Designing a minibinder against a Eubacteriales helix-turn-helix transcriptional regulator

The target is a helix-turn-helix transcriptional regulator from Eubacteriales, possibly a single domain of it.

Target sequence: MNEFLLKFRKEKKLTQEEFSDLLGITLTYYSKIELGLRNPSYNFLNKFKSAFPNASIDDIFFRQYVHEMCS

Starting binder sequence: SKKKKAIKILKILLFFVRRSNEQAEKYYKDDDEESSTYTVEDVANLIKILGDEKGVTFSESQIEKLAKLIVKIAKNPNKKDEFKALIAVLD

Predicted complex (target, then binder):
């Protein structure tokens, strides 16, 4: 589960389907990324930046790995 | 320090790219979505993005060398010395 992506979507009050439509990707692909079953492709990250230019890619997609680096 | 931040970025990217390669092998056959395998160019762009967000500047030469190393290391999980080569590029 990518809790940061989930929180970001819910703060915008969008369903997974609405969010995936906004990004121009399939619902199935988006849902796997949000569940943490697939890492986003670089193309996905570009589409995300285009849709949300003020959002932090680090905070949403990479912050979850910080715990493995701190211990 | 900037070097500690740079090392953290590289460790995160190496882990992320390695996992993306594993997932591409596992899920590639299950749907028609594009591969999540990262090219050298893709990794170079991620180094720039994460560096910009964390206030770390990498030279063009560093970015090229680091991206090539990350892709190489991620495809062939080596011994514990994989980070020495990455850190050497920062010096």
């Amino acid at each position: 589960m990518n809790e940061f992506l989930l929180k970001f979507r819910k703060e915008k009050k969008l369903t997974q389907e609405e969010f995936s439509d906004l990004l121009g990707i399939t619902l199935t692909y988006y849902s796997k990324i949000e569940l943490g079953l697939r890492n986003p492709s670089y193309n996905f990250l570009n589409k995300f930046k285009s849709a949300f230019p003020n959002a932090s890619i680090d905070d949403i997609f990479f912050r979850q790995y910080v715990h493995e680096m701190c211990s | 320090s900037k070097k500690k931040k740079a090392i953290k970025i590289l460790k995160i990217l190496l882990f992320f790219v390695r996992r993306s390669n594993e997932q591409a092998e596992k899920y590639y056959k299950d749907d028609d979505e594009e591969s999540s395998t990262y090219t050298v160019e893709d990794v170079a762009n991620l180094i720039k993005i994460l560096g910009d967000e964390k206030g770390v500047t990498f030279s063009e030469s560093q970015i090229e060398k680091l991206a090539k190393l990350i892709v190489k290391i991620a495809k062939n999980p080596n011994k514990k010395d994989e980070f020495k080569a990455l850190i050497a590029v920062l010096d």

All structures and effects on binding described here come from computational prediction, not from laboratory measurement.

The first variant combines F16A and S20L in the binder's first helix with S35N in the following loop, and the predicted effect on binding is strongly detrimental. In the starting design, F16 lies against target N39, P40, F62 and Y65, S20 hydrogen-bonds to target N39, and S35 only grazes the target. The variant cannot be placed on the target with confidence, so its contacts are unknown. Losing both a large ring and a nearby hydroxyl is a plausible cause. The starting design remains the current lead.

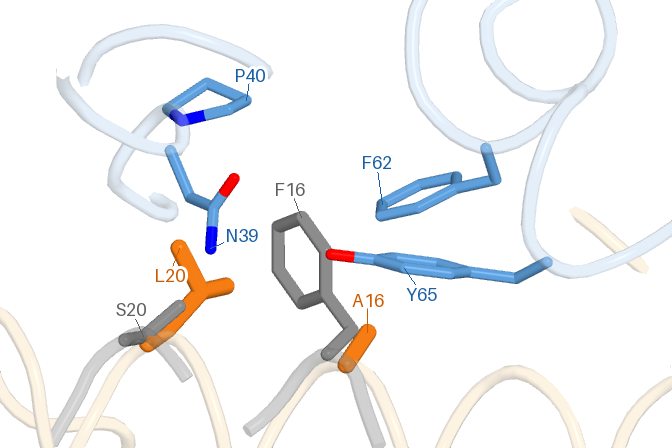
F16A and S20L near target N39, P40, F62 and Y65, with old side chains in gray, new ones in orange and target residues in blue. Only one of the repeated predictions is pictured each time, with dashes for its possible hydrogen bonds; the text counts only contacts that most of the models share.

Introduced into the current lead, K8R produces no net change in predicted binding. The lysine, early in the first helix, has no steady partner, while the longer arginine reaches target V66. That added contact apparently counts for little, and the edit is not kept.

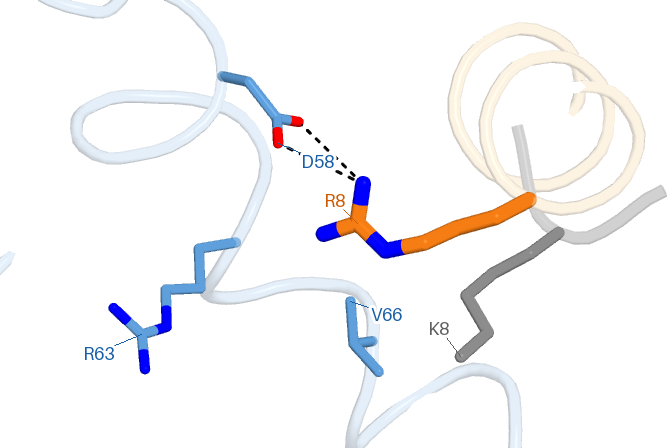
K8R with target D58, R63 and V66.

Were the binder to take on S36L, the predicted result would be essentially unchanged binding. The loop serine only brushes the target, whereas leucine rests against target R38 and N39. Binder Y27 loses its own contact with R38, so one contact may simply replace another. The current lead stands.

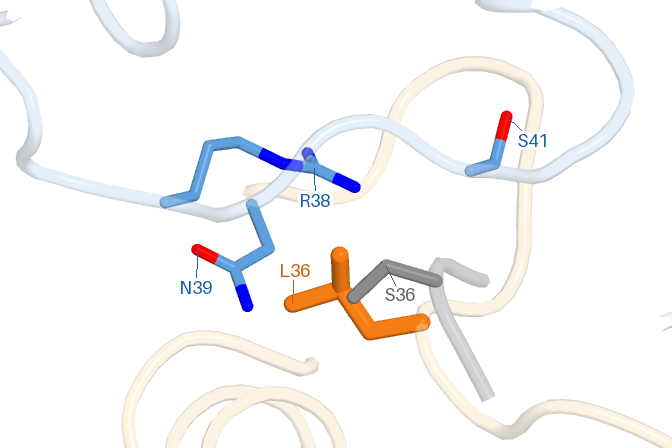
S36L with target R38, N39 and S41.

The next variant carries I12S and F15M in the first helix and D30P in the loop, and its predicted effect is favorable. I12 lies against target F62 and Y65, which the small serine hardly reaches. M15 keeps the contact with target Y65, and position 30 has no steady partner before or after. Meanwhile, binder L13, F16 and R19 gain contacts with target F62, L45 and N39, respectively. Smaller or more flexible side chains may let the helix settle more closely, though no edit can be credited individually. This variant becomes the current lead.

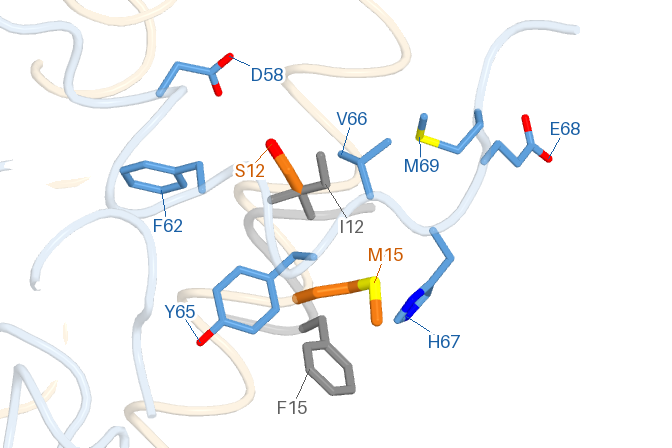
I12S and F15M with target D58, F62, Y65, V66 and M69.

Adding F16Y, E33D and E34F to the current lead produces a predicted loss in binding. Y16 keeps the ring's packing and hydrogen-bonds to the backbone of target P40, but the binder's backbone bond to target N39 disappears. In the loop, the shorter D33 no longer reaches target T26, and F34 touches target I25 and Y29 without the earlier backbone bond to Y29. The lost hydrogen bonds may outweigh the gains, and the edits are dropped.

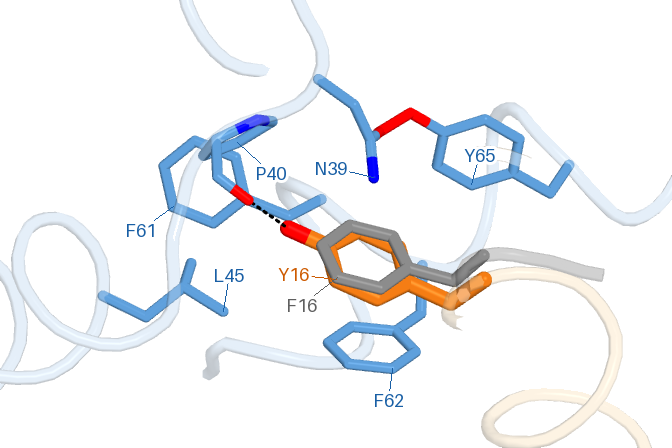
F16Y with target N39, P40, L45, F62 and Y65.

With Y38E in its loop, the binder would be expected to bind more weakly. The tyrosine rests on target S41 and Y42 and hydrogen-bonds to the target backbone from P40 to Y42. Glutamate retains only the interactions with Y42. This lone edit suggests that the site suits a ring with a hydroxyl, able both to cover the surface and to donate a hydrogen bond, which a carboxylate cannot do. Y38 stays.

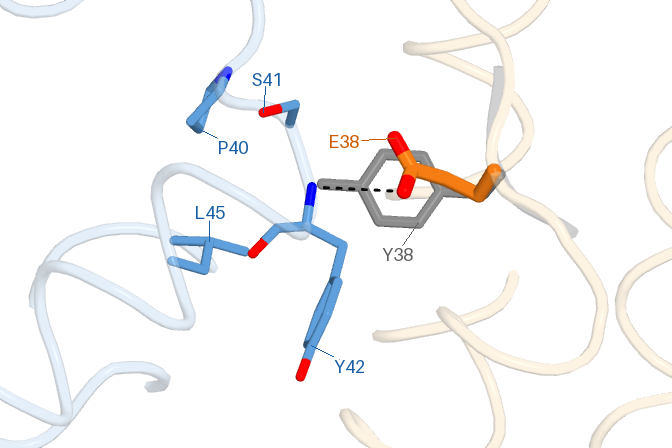
Y38E with target P40, S41, Y42 and L45.

The modelled effect of M15F, together with I49L and E53Q in the second helix, is detrimental. The restored F15 contacts target Y65 as methionine does, and L49 adds target I57 to its contact with target K49. Q53 still bonds to the target backbone at I57 and D58 and adds A55, but loses glutamate's hydrogen bond to target S56. Binder N45 also loses its bond to target Y42. These losses may matter, although the contacts single out no cause. The current lead is unchanged.

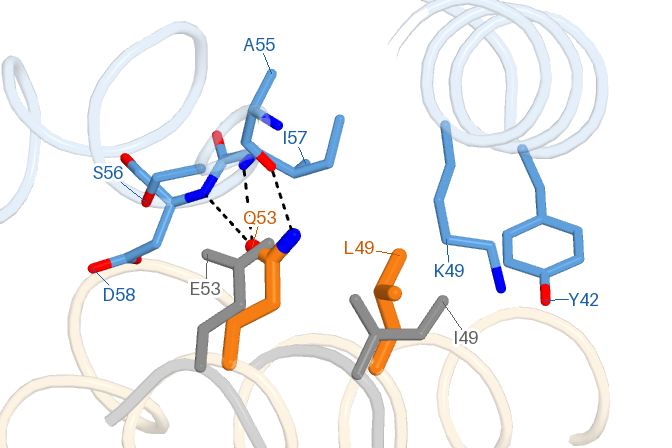
E53Q and I49L with target K49, A55, S56, I57 and D58.

Placed in the current lead, R19Y, L46F and L50V lower predicted binding. In the first helix, R19 hydrogen-bonds to target Y65 and the backbone of target G36, whereas tyrosine merely leans on Y65. In the second helix, F46 and V50 keep the partners of the leucines they replace, including target F62. However, the binder shifts, and its F16 loses contact with target N39 and L45. Reshaping these side chains may disturb how both helices sit, and the variant is set aside.

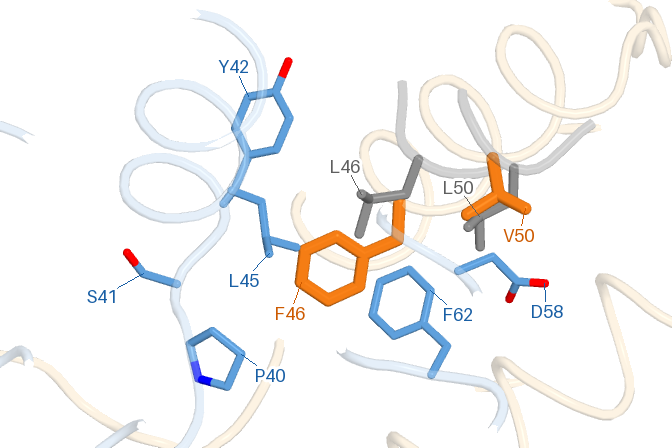
L46F and L50V with target Y42, L45, D58 and F62.

Were the binder to take on F16H, K26I and E33D, predicted binding would stay about the same. Histidine preserves a flat ring against target P40, F62 and Y65, giving up target L45 but adding hydrogen bonds to N39, Y65 and the P40 backbone. Position 26, in the first helix, has no steady contact either way, and D33 loses target T26. Gains and losses may cancel, and none of the edits is adopted.

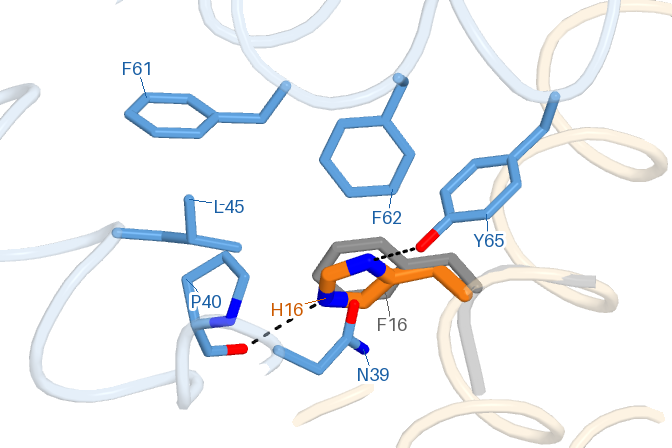
F16H with target N39, P40, L45, F62 and Y65.

The combination of F16M, Y27F and E53D has an unfavorable computed effect. M16 reaches target F61 but no longer lies against target N39 or L45. Without its hydroxyl, loop residue 27 leaves target R38. D53 keeps the bond to target S56 but loses those to the backbone of target I57 and D58, probably because aspartate is too short. Any of these could contribute, and the current lead is retained.

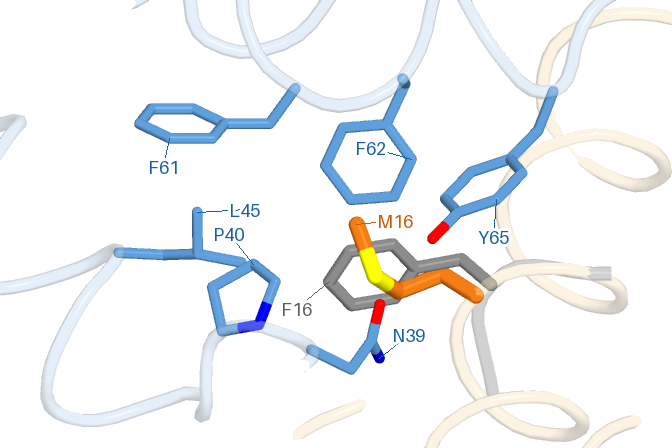
F16M with target N39, P40, L45, F61, F62 and Y65.

Introducing Y38V, L46W and K54R produces a large predicted loss in binding. Valine gives up all of the tyrosine's steady contacts along target P40 to Y42. The bulky W46 still touches target Y42 and L45 but loses F62. At the end of the second helix, K54 forms salt bridges with target D58 and D59, while arginine keeps only D58. The loss of Y38 probably contributes, given the result for Y38E. The edits are discarded.

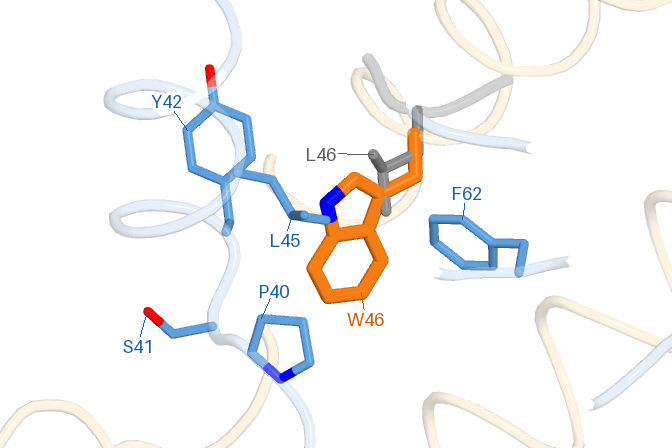
L46W with target Y42, L45 and F62.

If the binder took on G51A, no appreciable change in binding would be expected. Alanine generally favors a helix more than glycine does, but neither residue makes steady target contact from this spot in the second helix. G51 stays.

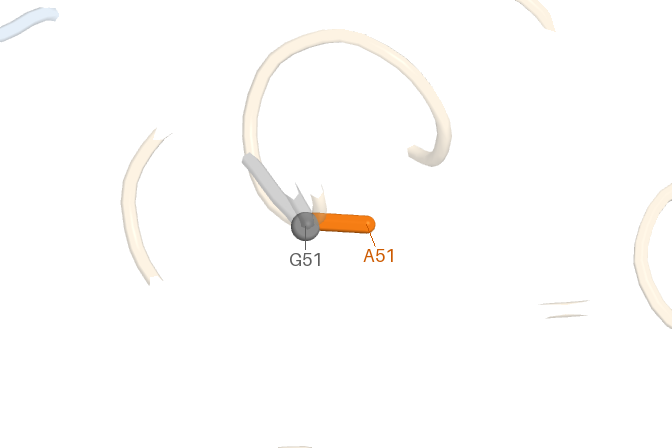
G51A, with no target residue close enough to be drawn.

The predicted effect of K8L, E34L and E53P together is detrimental. Position 8 only skims the target before and after, and L34 stays against target Y29 but loses the backbone hydrogen bond. P53 abandons the whole network with target S56, I57 and D58. Proline has no polar side chain and tends to disrupt helices, which makes it the likeliest cause. The current lead stands.

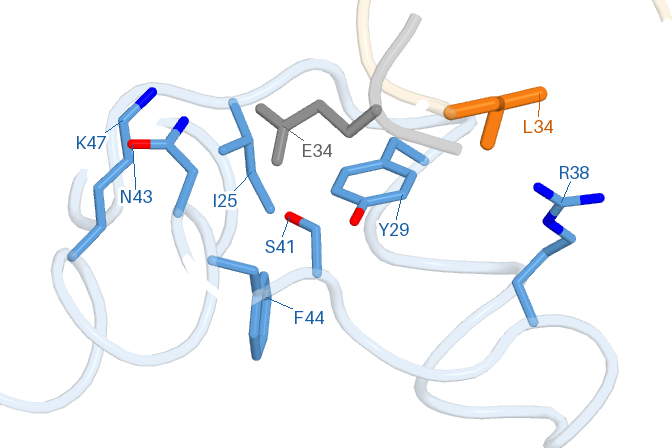
E34L with target I25, Y29, R38, S41 and N43.

Introduced alone, K11F produces a gain in predicted binding. The lysine in the first helix has no steady partner, whereas phenylalanine lies against target E68 and M69, and binder K8 now touches M69 as well. The ring probably extends the interface by covering the methionine and the nonpolar stem of the glutamate. This variant becomes the current lead.

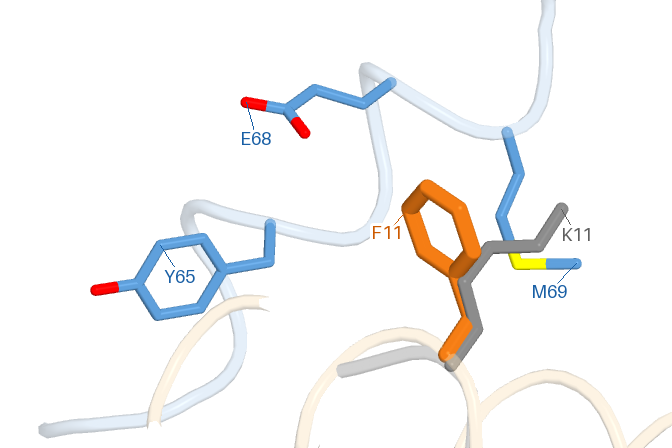
K11F with target Y65, E68 and M69.

Were the binder to take on M15H, E33A and L50H, the predicted result would be much weaker binding. H15 keeps the contact with target Y65, while A33 loses the one glutamate makes in the current lead with target Y29. H50 hydrogen-bonds to target D58 and still touches F62, and binder R19 loses target G36 and N39. Polar rings may be poor substitutes for nonpolar chains beside the target's aromatic residues, though the edits are not tested separately. None is kept.

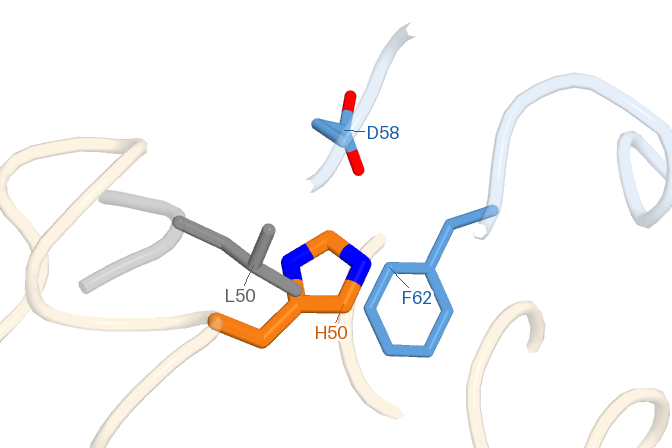
L50H with target D58 and F62.

The computed effect of F11L, D32S and Y38F is unfavorable. Leucine fails to hold the contacts with target E68 and M69, and S32 in the loop only brushes the target. F38 still rests on target S41 and Y42 but, lacking a hydroxyl, loses the hydrogen bonds to the target backbone. Both the ring at 11 and the hydroxyl at 38 may matter, and the current lead keeps them.

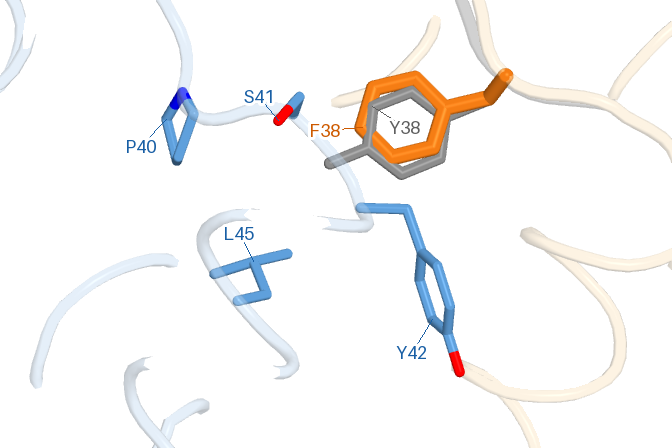
Y38F with target P40, S41, Y42 and L45.

Brought into the current lead, K8R, F16H and L50M produce a predicted gain in binding. R8 keeps target M69, adds V66 and forms a salt bridge with D58. H16 again hydrogen-bonds to target N39, Y65 and the P40 backbone. The flexible, nonpolar M50 adds target I57 to leucine's contacts with D58 and F62. K8R and F16H each appear earlier in neutral variants, so the gain could come from M50, from the combination or from the presence of F11. All of these edits are carried forward.

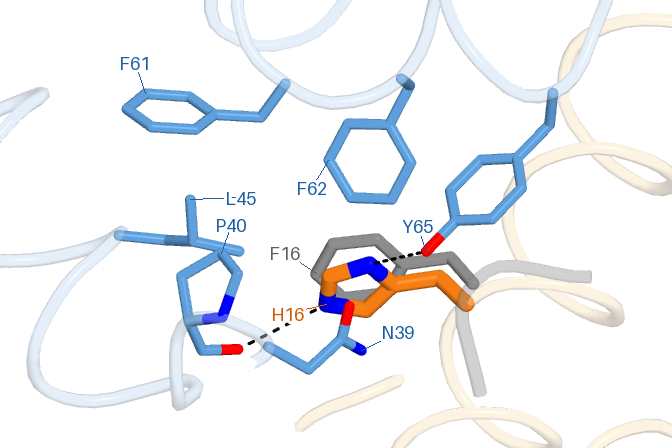
F16H with target N39, P40, L45, F62 and Y65.

This last variant is the best overall and is predicted to bind far better than the starting design, with a confidently modelled interface. It carries K8R, K11F, I12S, F15M, F16H, D30P and L50M.

Final binder sequence: SKKKKAIRILFSLLMHVRRSNEQAEKYYKPDDEESSTYTVEDVANLIKIMGDEKGVTFSESQIEKLAKLIVKIAKNPNKKDEFKALIAVLD

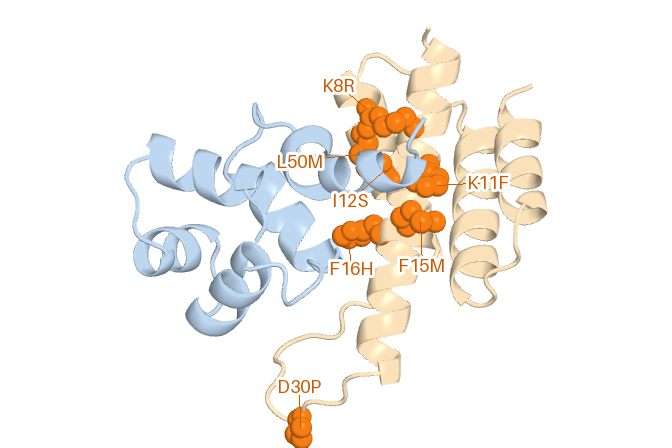
The final complex, with the target in pale blue, the binder in pale orange and side chains that differ from the start as orange spheres.

Against this target, the predictions favor nonpolar cover for F62, Y65 and M69, combined with hydrogen bonds to the stretch from G36 to Y42. On the binder's first helix, that means an aromatic ring at 11 and a compact ring at 16, either phenylalanine or a hydrogen-bonding histidine. The best design also has a small residue at 12, methionine at 15, and polar R19, S20 and Q23 facing target N39. In the binder's loop, tyrosine is preferred at 38, where it supplies both a ring and a hydroxyl.

On the second helix, the predictions favor leucine at 46 and leucine or methionine at 50. Glutamate at 53 reaches target S56 and the adjacent backbone, while binder K54 and R8 offer positive charge to the acidic patch at target D58 and D59. They argue against replacing Y38 or E53, removing the ring at 11 or 16, enlarging 46 to an aromatic residue, and placing histidine at 50. Apart from K11F and Y38E, these preferences rest on modelled contacts and on edits made in groups, so they are less certain.